# Fitting a minibinder to a DUF4334 domain

The site on this target, a DUF4334 domain-containing protein from Actinomycetes, mixes hydrophobic side chains with flexible charged ones and exposed loop backbone. A binder has to cover the nonpolar surface while compensating any polar group that it cuts off from water. The structures and binding effects described here were inferred by computation, and none was measured.

Target sequence: MTDARGTFEAFKNRDGEIPDAELDAFWALLRPAGIDFMLGEWKGGEFYTGHKANGFMKKLNWFGKTFVSASEAKPLVCLDADGNKFSNTEAMGGEASLWLEEFRGEVTASMVYDGRPVHDHFKVVDDNAVIGIMNGKGALDLSSGTPRHLYFYLERI

Starting 64-residue minibinder: MTLDEYLDRLAAMPNLSEQDGASAFIRAMFDYPAGEDLSGDQLEEIVEAVAEKRRRRQRRRRRR

In silico complex, binder last:
């Protein structure tokens, strides 16, 4: 059995499209995250699955997420033209908060955006990485006939 | 409302940034009533269409 870190690195380095089923199988093996585990600063990336929103984070110059507390979550820490970090509150209509939510039969740390009905669910790769799955109205890609989530990851700074 | 009417409203927004590809993308995906049915290619076309409509509005304002 390949450890979770090795599998995570293989997905990050995949040349080409990752099938959703592979990420779902990996997700199913991971343990839920607690809210306290999620606190801190995280650098983000996306898994390229062919989701309609793939590439959006690059347009936004997204750096990652910072969770100061359950009530102070910054989902879109972005870089400005000078390379300085800022919390982008425009793109998703505010910031976010952290909750424990049931997703796929498991209760895990989840982030809820202030301005859109969008939820990000997290599960633990190891002490320094999580997989994220974006859910909610408008967040599913329906263009291919089967609803598809956006998959991303966070790495602790 | 039609998609074209929606895009006219986006193009008229004063707080939509001048490089507003991300904003137009997000608003088409989440706020337009049929946005869930849009493909990634359609979303990219929408970004360009909004930019074009904004350029036309700038030309009209100069003629006033």
């Amino acid at each position: 059995m390949t450890d979770a870190r090795g599998t995570f690195e293989a997905f990050k380095n995949r040349d080409g499209e990752i099938p959703d089923a592979e990420l779902d199988a990996f997700w199913a093996l991971l343990r839920p995250a607690g809210i306290d585990f999620m606190l801190g600063e995280w650098k983000g990336g996306e898994f390229y699955t062919g989701h309609k929103a793939n590439g959006f984070m690059k347009k936004l110059n997204w750096f990652g997420k910072t969770f100061v507390s359950a009530s102070e979550a910054k989902p879109l820490v972005c870089l400005d033209a000078d390379g300085n970090k800022f919390s982008n509150t425009e793109a998703m209509g505010g910031e976010a908060s952290l909750w424990l939510e049931e997703f796929r039969g498991e209760v895990t740390a989840s982030m809820v955006y202030d301005g859109r009905p969008v939820h990000d669910h997290f599960k633990v790769v190891d002490d320094n990485a999580v997989i994220g799955i974006m859910n909610g109205k408008g967040a599913l890609d329906l263009s291919s006939g089967t609803p598809r989530h956006l998959y991303f990851y966070l790495e602790r700074i | 409302m039609t998609l074209d009417e929606y895009l006219d409203r986006l193009a008229a927004m004063p707080n939509l940034s001048e490089q507003d590809g991300a904003s137009a993308f997000i608003r088409a995906m989440f706020d337009y009533p049929a946005g869930e049915d849009l493909s990634g290619d359609q979303l990219e076309e929408i970004v360009e269409a909004v930019a074009e409509k904004r350029r036309r509005r700038q030309r009209r304002r100069r003629r006033r």

At the start, the binder's second helix laid Ala22, Phe25, Ile26, Met29 and Phe30 across the site, while its third and fourth helices reached the target's Lys52 and Lys59. Each trial mutated the best design so far, called the baseline, and was compared with it.

## 1. N15E + D31P

Binder Asn15, in a loop, grazed target Glu90, and Asp31 in helix 2 formed a salt bridge with target Arg116. The pair of mutations scored below the baseline and was dropped.

The variant could not be placed reliably on the target. Proline cannot keep the salt bridge and may distort the helix, while a glutamate could repel Glu90.

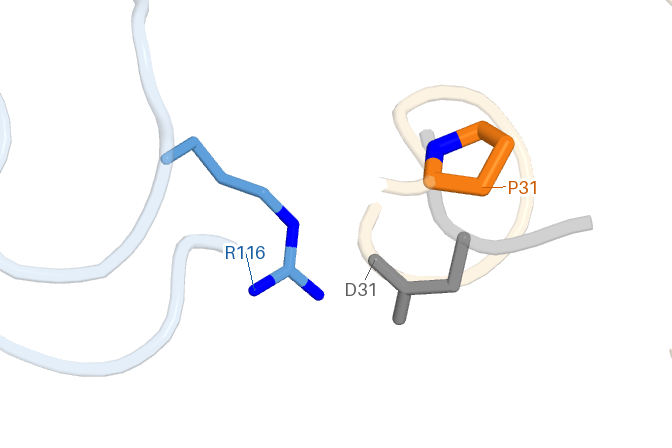
D31P beside target Arg116, with the old side chain in gray, the new one in orange and the target in blue. Only one of the repeated predictions is pictured each time, with dashes for its possible hydrogen bonds; only those that persist from model to model count as bonds in the text.

## 2. N15H + F25M + I26D

Along with Asn15, near target Glu90, this trial changed two helix 2 residues: Phe25, which lay against target Ala53 and Phe56, and Ile26, which met target Ala91. The variant was predicted to bind worse, so the baseline stood.

No dependable binding geometry emerged. Forcing aspartate's charge into a nonpolar contact was a plausible cost, though the other mutations may have contributed.

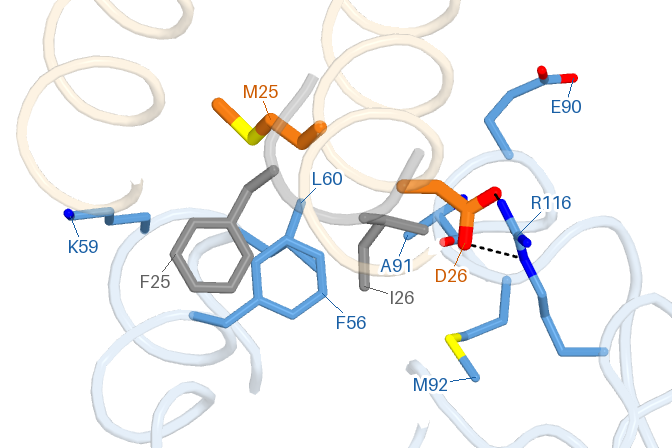
I26D and F25M with target residues including Phe56, Leu60 and Ala91.

## 3. I26D + G40D

Binder Ile26, in contact with target Ala91, again became aspartate, as did Gly40, a helix 4 residue that brushed target Lys52. The combination was computed to be unfavorable and was discarded.

The binder's placement was again uncertain. The shared mutation cast suspicion on Asp26, although it was never tested alone.

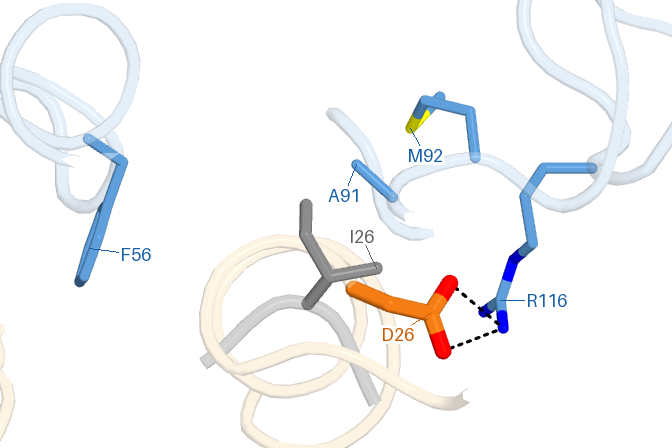
I26D with target Phe56, Ala91, Met92 and Arg116.

## 4. A34E + E44R

Ala34 in the binder's helix 3 had no persistent target contact, whereas Glu44 in helix 4 formed a salt bridge with target Lys59. The modelled interface improved, and both mutations entered the baseline.

Glu34 found no lasting partner, and Arg44 only skimmed target Phe56, so the contacts did not explain the gain. The original salt bridge was evidently dispensable.

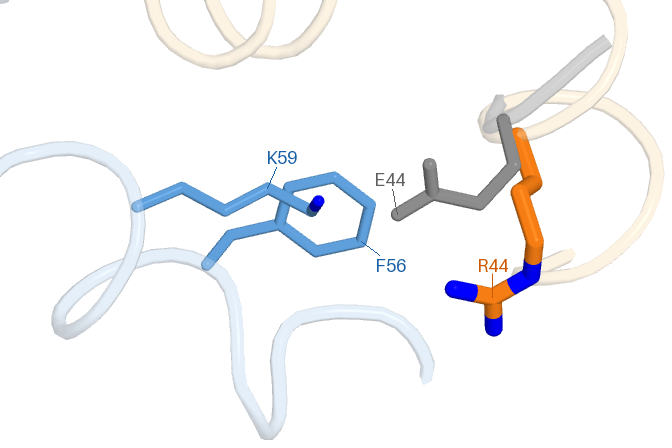
E44R with target Phe56 and Lys59.

## 5. L38Y + L43D

Both binder leucines engaged target Lys52: Leu38 through a backbone hydrogen bond from a loop, and Leu43 through packing from helix 4. The variant scored far below the baseline and was rejected.

It gave no trustworthy model of the complex. Aspartate might seem a natural partner for lysine, but lysine also has a long hydrocarbon stem, which leucine probably covered better. The bulky tyrosine may also have disturbed the loop.

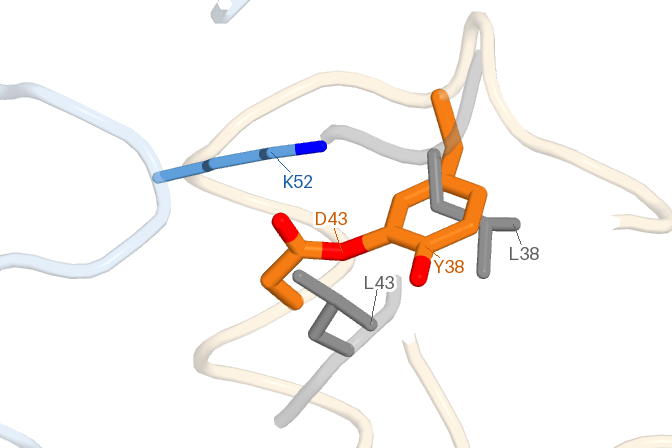
L43D and L38Y around target Lys52.

## 6. S17T + S39T

Two binder loop serines each gained a methyl group. Ser17 had no regular target contact, and Ser39 lay just within reach of target Lys52. Together the mutations were predicted to be harmful and were not kept.

Thr17 remained unengaged, while Thr39 lightly touched target Lys52 and Ser143. Contacts appeared elsewhere, including a hydrogen bond from binder Gln19 to the backbone of target Leu79, leaving the decline unexplained.

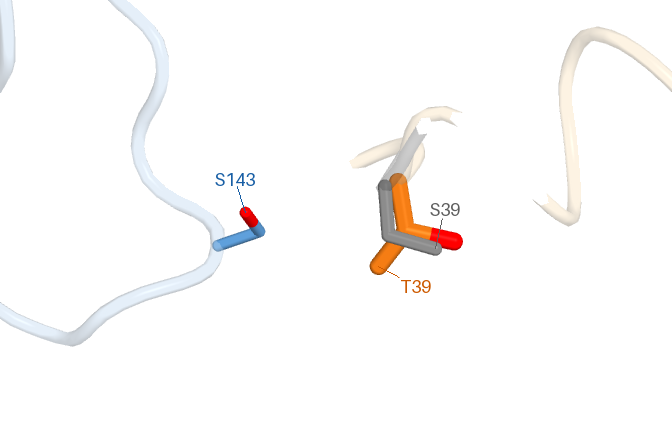
S39T beside target Ser143.

## 7. L16E + F25Y

Binder loop residue Leu16 made glancing contact with target Glu90, and Phe25 rested on target Ala53 and Phe56. Predicted binding worsened, leaving the baseline unchanged.

The binder had no well-defined position. Glutamate may have repelled Glu90, or tyrosine's hydroxyl may have lacked room or a partner on the nonpolar surface.

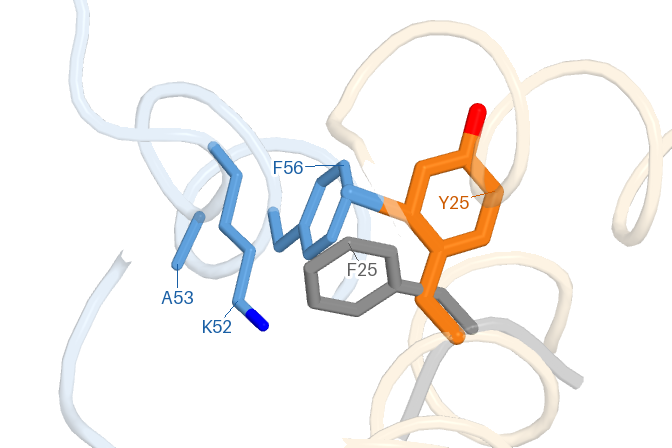
F25Y with target Lys52, Ala53 and Phe56.

## 8. S23T + F25I

In binder helix 2, Ser23 scarcely reached target Glu90, while Phe25 covered target Ala53 and Phe56. With β-branched residues at both positions, the design scored above the baseline and replaced it.

Thr23 hydrogen-bonded to target Asn88 and nestled against Glu90 and Ala91, and Ile25 retained contact with target Phe56. Binder Glu18 gained a salt bridge to target Lys59, and binder Gln19 reached target Phe86 and the Leu79 backbone, although binder Met29 and Phe30 each lost some packing. Threonine's hydroxyl and methyl plausibly suited this partly polar loop, and the smaller isoleucine may have let the helix settle differently.

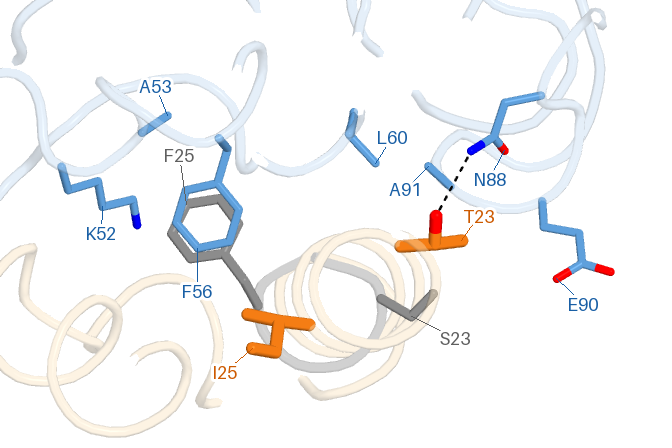
S23T and F25I with target residues including Phe56, Asn88, Glu90 and Ala91.

## 9. R27N + F30W

Arg27 in binder helix 2 lay against target Glu90 and Ala91, close to the like charge of target Arg116. Binder Phe30 sat among target Met92, Arg116, Val118 and Gly138. The double mutation was computed to be unfavorable and was set aside.

Asn27 hydrogen-bonded to Arg116, and Trp30 kept phenylalanine's partners. However, binder Glu18 lost its salt bridge, and binder Ala22 and Ile25 parted from target Leu60 and Phe56, respectively. The larger ring may have levered the helix away.

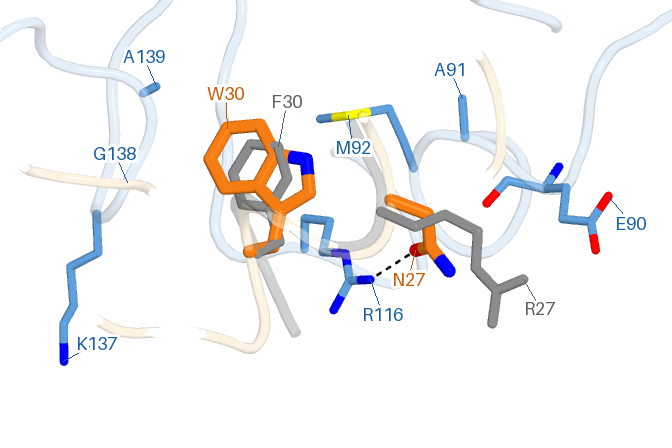
F30W and R27N with target residues including Ala91, Met92, Arg116 and Gly138.

## 10. S39T + L43R

Binder Ser39 grazed target Lys52, and binder Leu43 leaned on both that lysine and target Phe56. The modelled interface deteriorated sharply, and the baseline was retained.

Thr39 made only faint contacts. Arg43 preserved the packing but brought a positive charge beside Lys52, and binder Glu36 lost its backbone hydrogen bond to that residue. Together with trial 5, this suggested that position 43 needed a nonpolar side chain rather than either charge.

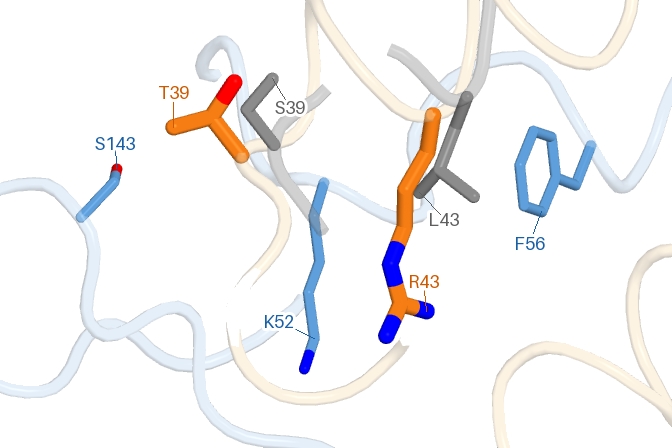
L43R and S39T with target Lys52, Phe56 and Ser143.

## 11. R9E + R44D

Two binder arginines, Arg9 in helix 1 and Arg44 in helix 4, became acidic. Neither touched the target consistently in this baseline. The variant was predicted to bind worse and was dropped.

Glu9 had no stable partner, and Asp44 brushed target Phe56. Some packing was gained along helix 2, but binder Glu18 lost its salt bridge and Gln19 its packing against target Leu60 and Phe86. The effect was probably indirect, perhaps through the shift in overall charge.

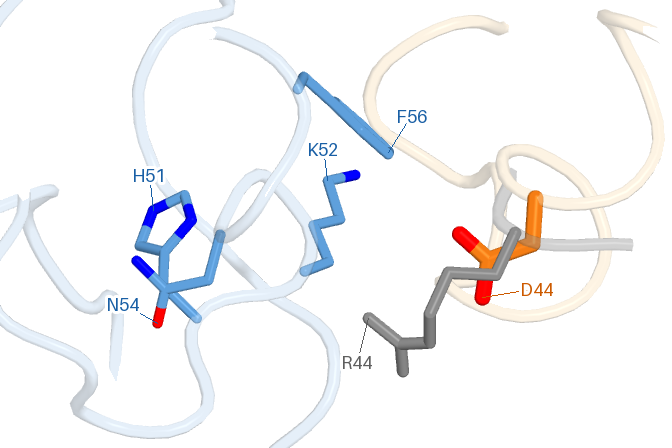
R44D with target His51, Lys52, Asn54 and Phe56.

## 12. R27N + F30W + G35A

Binder Arg27 and Phe30, both next to target Arg116, were changed as in trial 9, along with Gly35, a helix 3 residue at the edge of target Lys52. This set scored below the baseline and was not adopted.

Asn27 again hydrogen-bonded to Arg116, Trp30 occupied phenylalanine's place, and Ala35 stayed marginal. Binder Arg44 gained a hydrogen bond to the backbone of target Asn54, but binder Ala22 and Ile25 lost the same packing as in trial 9, consistent with a displaced helix.

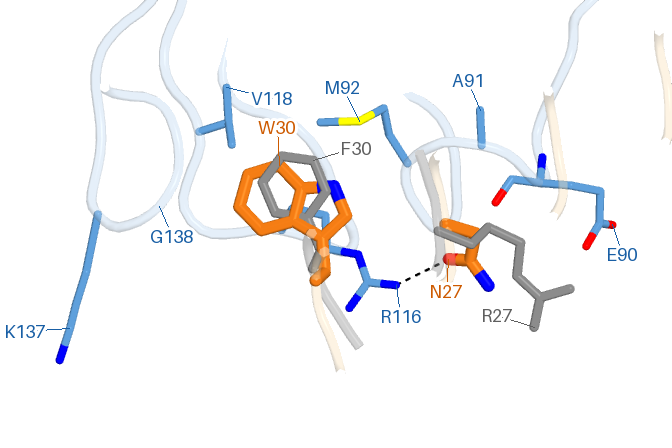
F30W and R27N with target residues including Met92, Arg116 and Val118.

## 13. F30W + G35A + R44E

Binder Phe30 contacted the target patch around Met92 and Val118, Gly35 skimmed target Lys52, and Arg44 had no lasting partner. The three mutations were predicted to be harmful together, so the baseline held.

Trp30 additionally reached target Ala139, Ala35 changed little, and Glu44 restored the original salt bridge to target Lys59. Meanwhile, binder Glu18 lost its bridge to that lysine, and Ala22 again left target Leu60. That recurring loss, now without R27N, pointed toward tryptophan's bulk.

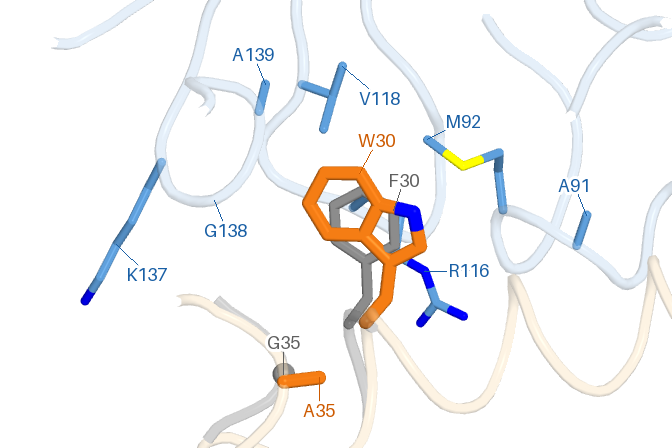
F30W and G35A with target residues including Met92, Arg116, Gly138 and Ala139.

## 14. R27N + S39T + A51I

Binder Arg27 touched target Glu90 and Ala91 near the positive Arg116, Ser39 grazed target Lys52, and Ala51 in helix 4 made no steady contact. This variant was predicted to bind far better and became the baseline.

Asn27 hydrogen-bonded to the backbone of Glu90 and Ala91, Thr39 rested against target Ser143, and Ile51 reached target Lys59. Binder Glu18 gave up its salt bridge, and Leu43 its contact with target Phe56. Relief of charge repulsion and added packing probably outweighed those losses. No single mutation could be credited, and both R27N and S39T had earlier appeared in unfavorable combinations.

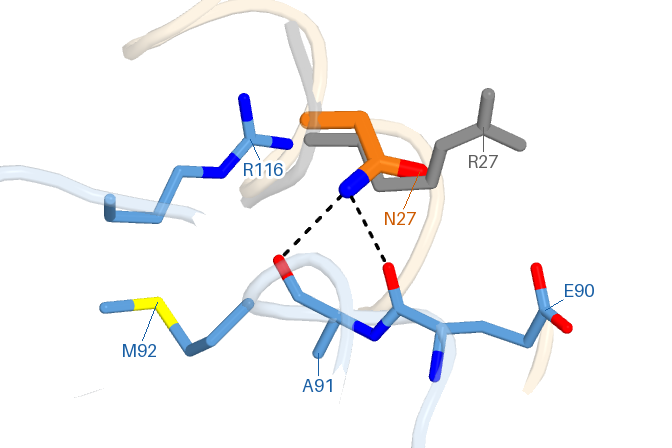
R27N with target Glu90, Ala91, Met92 and Arg116.

## 15. E36L + L38M

Binder Glu36, in helix 3, and Leu38 both made backbone hydrogen bonds to target Lys52, and Glu36 also lay against target Gly138 and Leu142. Replacing them was computed to be strongly unfavorable, and neither mutation was kept.

Leu36 met target Lys137 instead, Met38 hardly reached Lys52, and the backbone bonds disappeared. Binder Thr23 also lost its hydrogen bond to target Asn88. The original side chains probably helped hold the backbone in its bonding position.

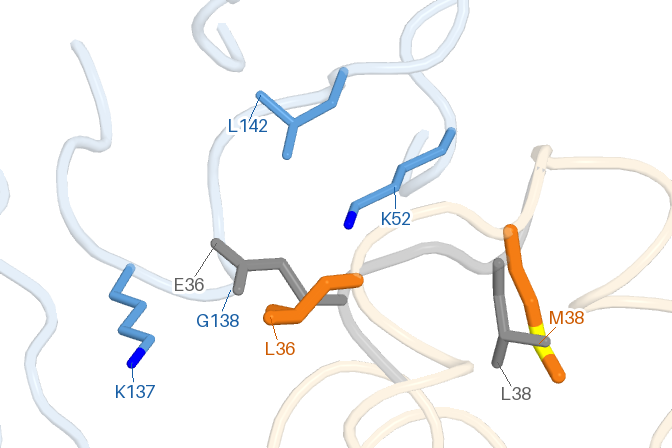
E36L and L38M with target Lys52, Lys137, Gly138 and Leu142.

## 16. I26Q + F30W + I51F

Binder Ile26 now spanned target Phe56, Leu60 and Ala91, Phe30 occupied the patch around target Met92, and Ile51 touched target Lys59. The triple mutant scored far below the baseline and was discarded.

No reliable arrangement was found, so contacts offered no explanation. Polar glutamine on a hydrophobic surface and crowding by the larger rings were both plausible causes.

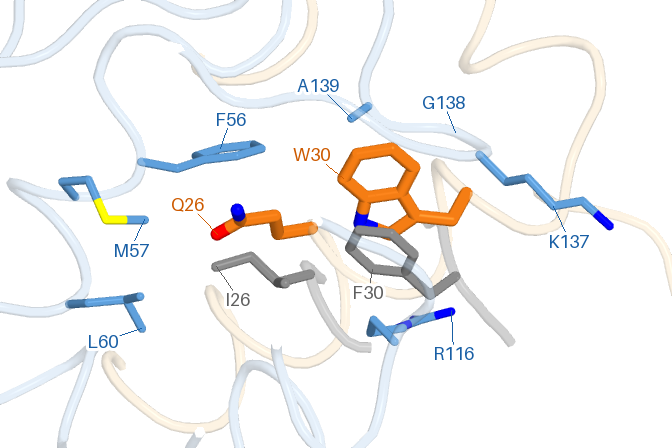
F30W and I26Q with target residues including Phe56, Leu60, Arg116 and Gly138.

## 17. T23E + I26L

Binder Thr23 hydrogen-bonded to target Asn88 and touched Glu90 and Ala91, while Ile26 bridged target Phe56, Leu60 and Ala91. The modelled interface deteriorated greatly, and the baseline remained.

Glu23 kept the hydrogen bond and contacted Leu60 and Ala91, but no longer Glu90. Leu26 met target Met57 and Ala91, abandoning Phe56 and Leu60. Repulsion between the glutamates and leucine's different branching could each have spoiled the fit.

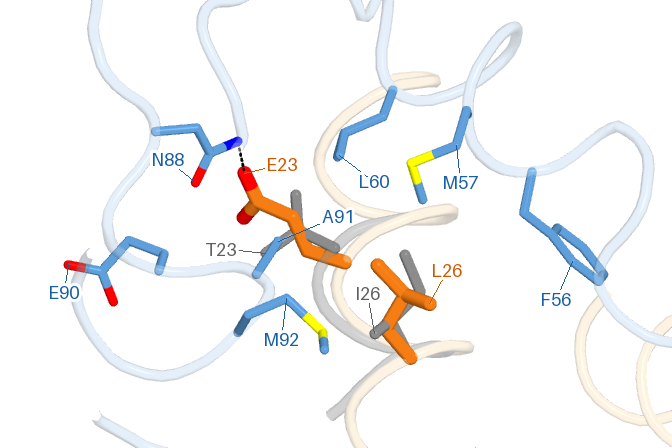
I26L and T23E with target residues including Phe56, Met57, Asn88 and Glu90.

## 18. I26L + I51Y

Leucine again replaced binder Ile26, between target Phe56, Leu60 and Ala91, and tyrosine replaced Ile51, beside target Lys59. The pair was predicted to be very harmful and was rejected.

Leu26 retained only Phe56, Tyr51 found no consistent partner, and binder Ala22 lost contact with Leu60. Both leucine variants had thus covered less of the patch, suggesting that shape mattered at position 26, although the loss at position 51 may also have counted.

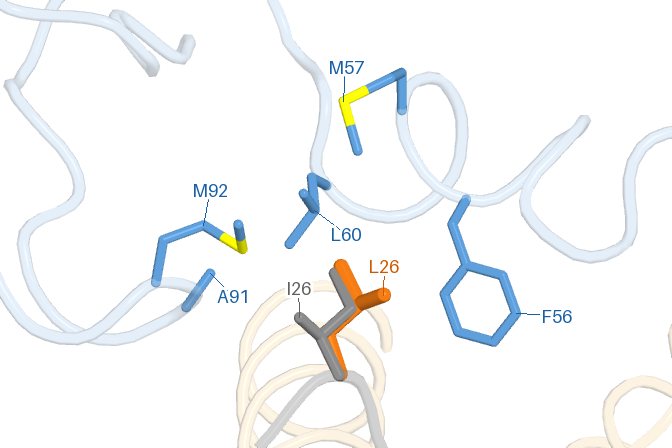
I26L with target Phe56, Met57, Leu60, Ala91 and Met92.

## The resulting design and what the target favors

The best design came from trial 14 and carried S23T + F25I + R27N + A34E + S39T + E44R + A51I. It was predicted to bind far better than the start, with a confidently modelled interface.

Final sequence: MTLDEYLDRLAAMPNLSEQDGATAIINAMFDYPEGEDLTGDQLREIVEAVIEKRRRRQRRRRRR

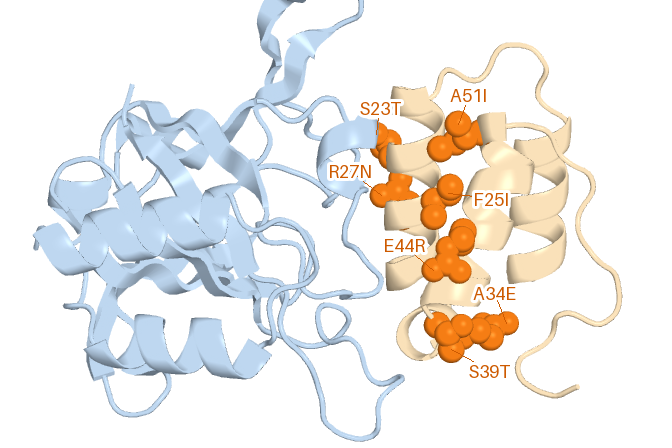
The final complex, with the target in pale blue, the binder in pale orange and side chains that differ from the start as orange spheres.

The predictions favored a closely fitted hydrophobic face on binder helix 2: small Ala22 against target Lys59 and Leu60, Ile25 on target Phe56, β-branched Ile26 across target Phe56, Leu60 and Ala91, and Phe30 beside target Met92 and Val118. Neutral polar binder residues bordered it, with Gln19 and Asn27 bonding to target backbone and Thr23 to target Asn88. Binder Asp31 supplied the countercharge for target Arg116.

The target's lysines were best treated as packing surfaces as well as charges. Lys52 took backbone hydrogen bonds from binder Glu36 and Leu38 and nonpolar cover from Leu43, while Lys59 lay against binder Val47 and Ile51.

Because mutations always came in groups, the warnings are inferences. The predictions disfavored designs with polar residues or leucine at binder position 26, tryptophan at 30, proline at 31, either charge at 43, acids at 44, aromatics at 51, or joint replacement of Glu36 and Leu38. They favored side chains that added a contact while leaving the rest of helix 2 seated.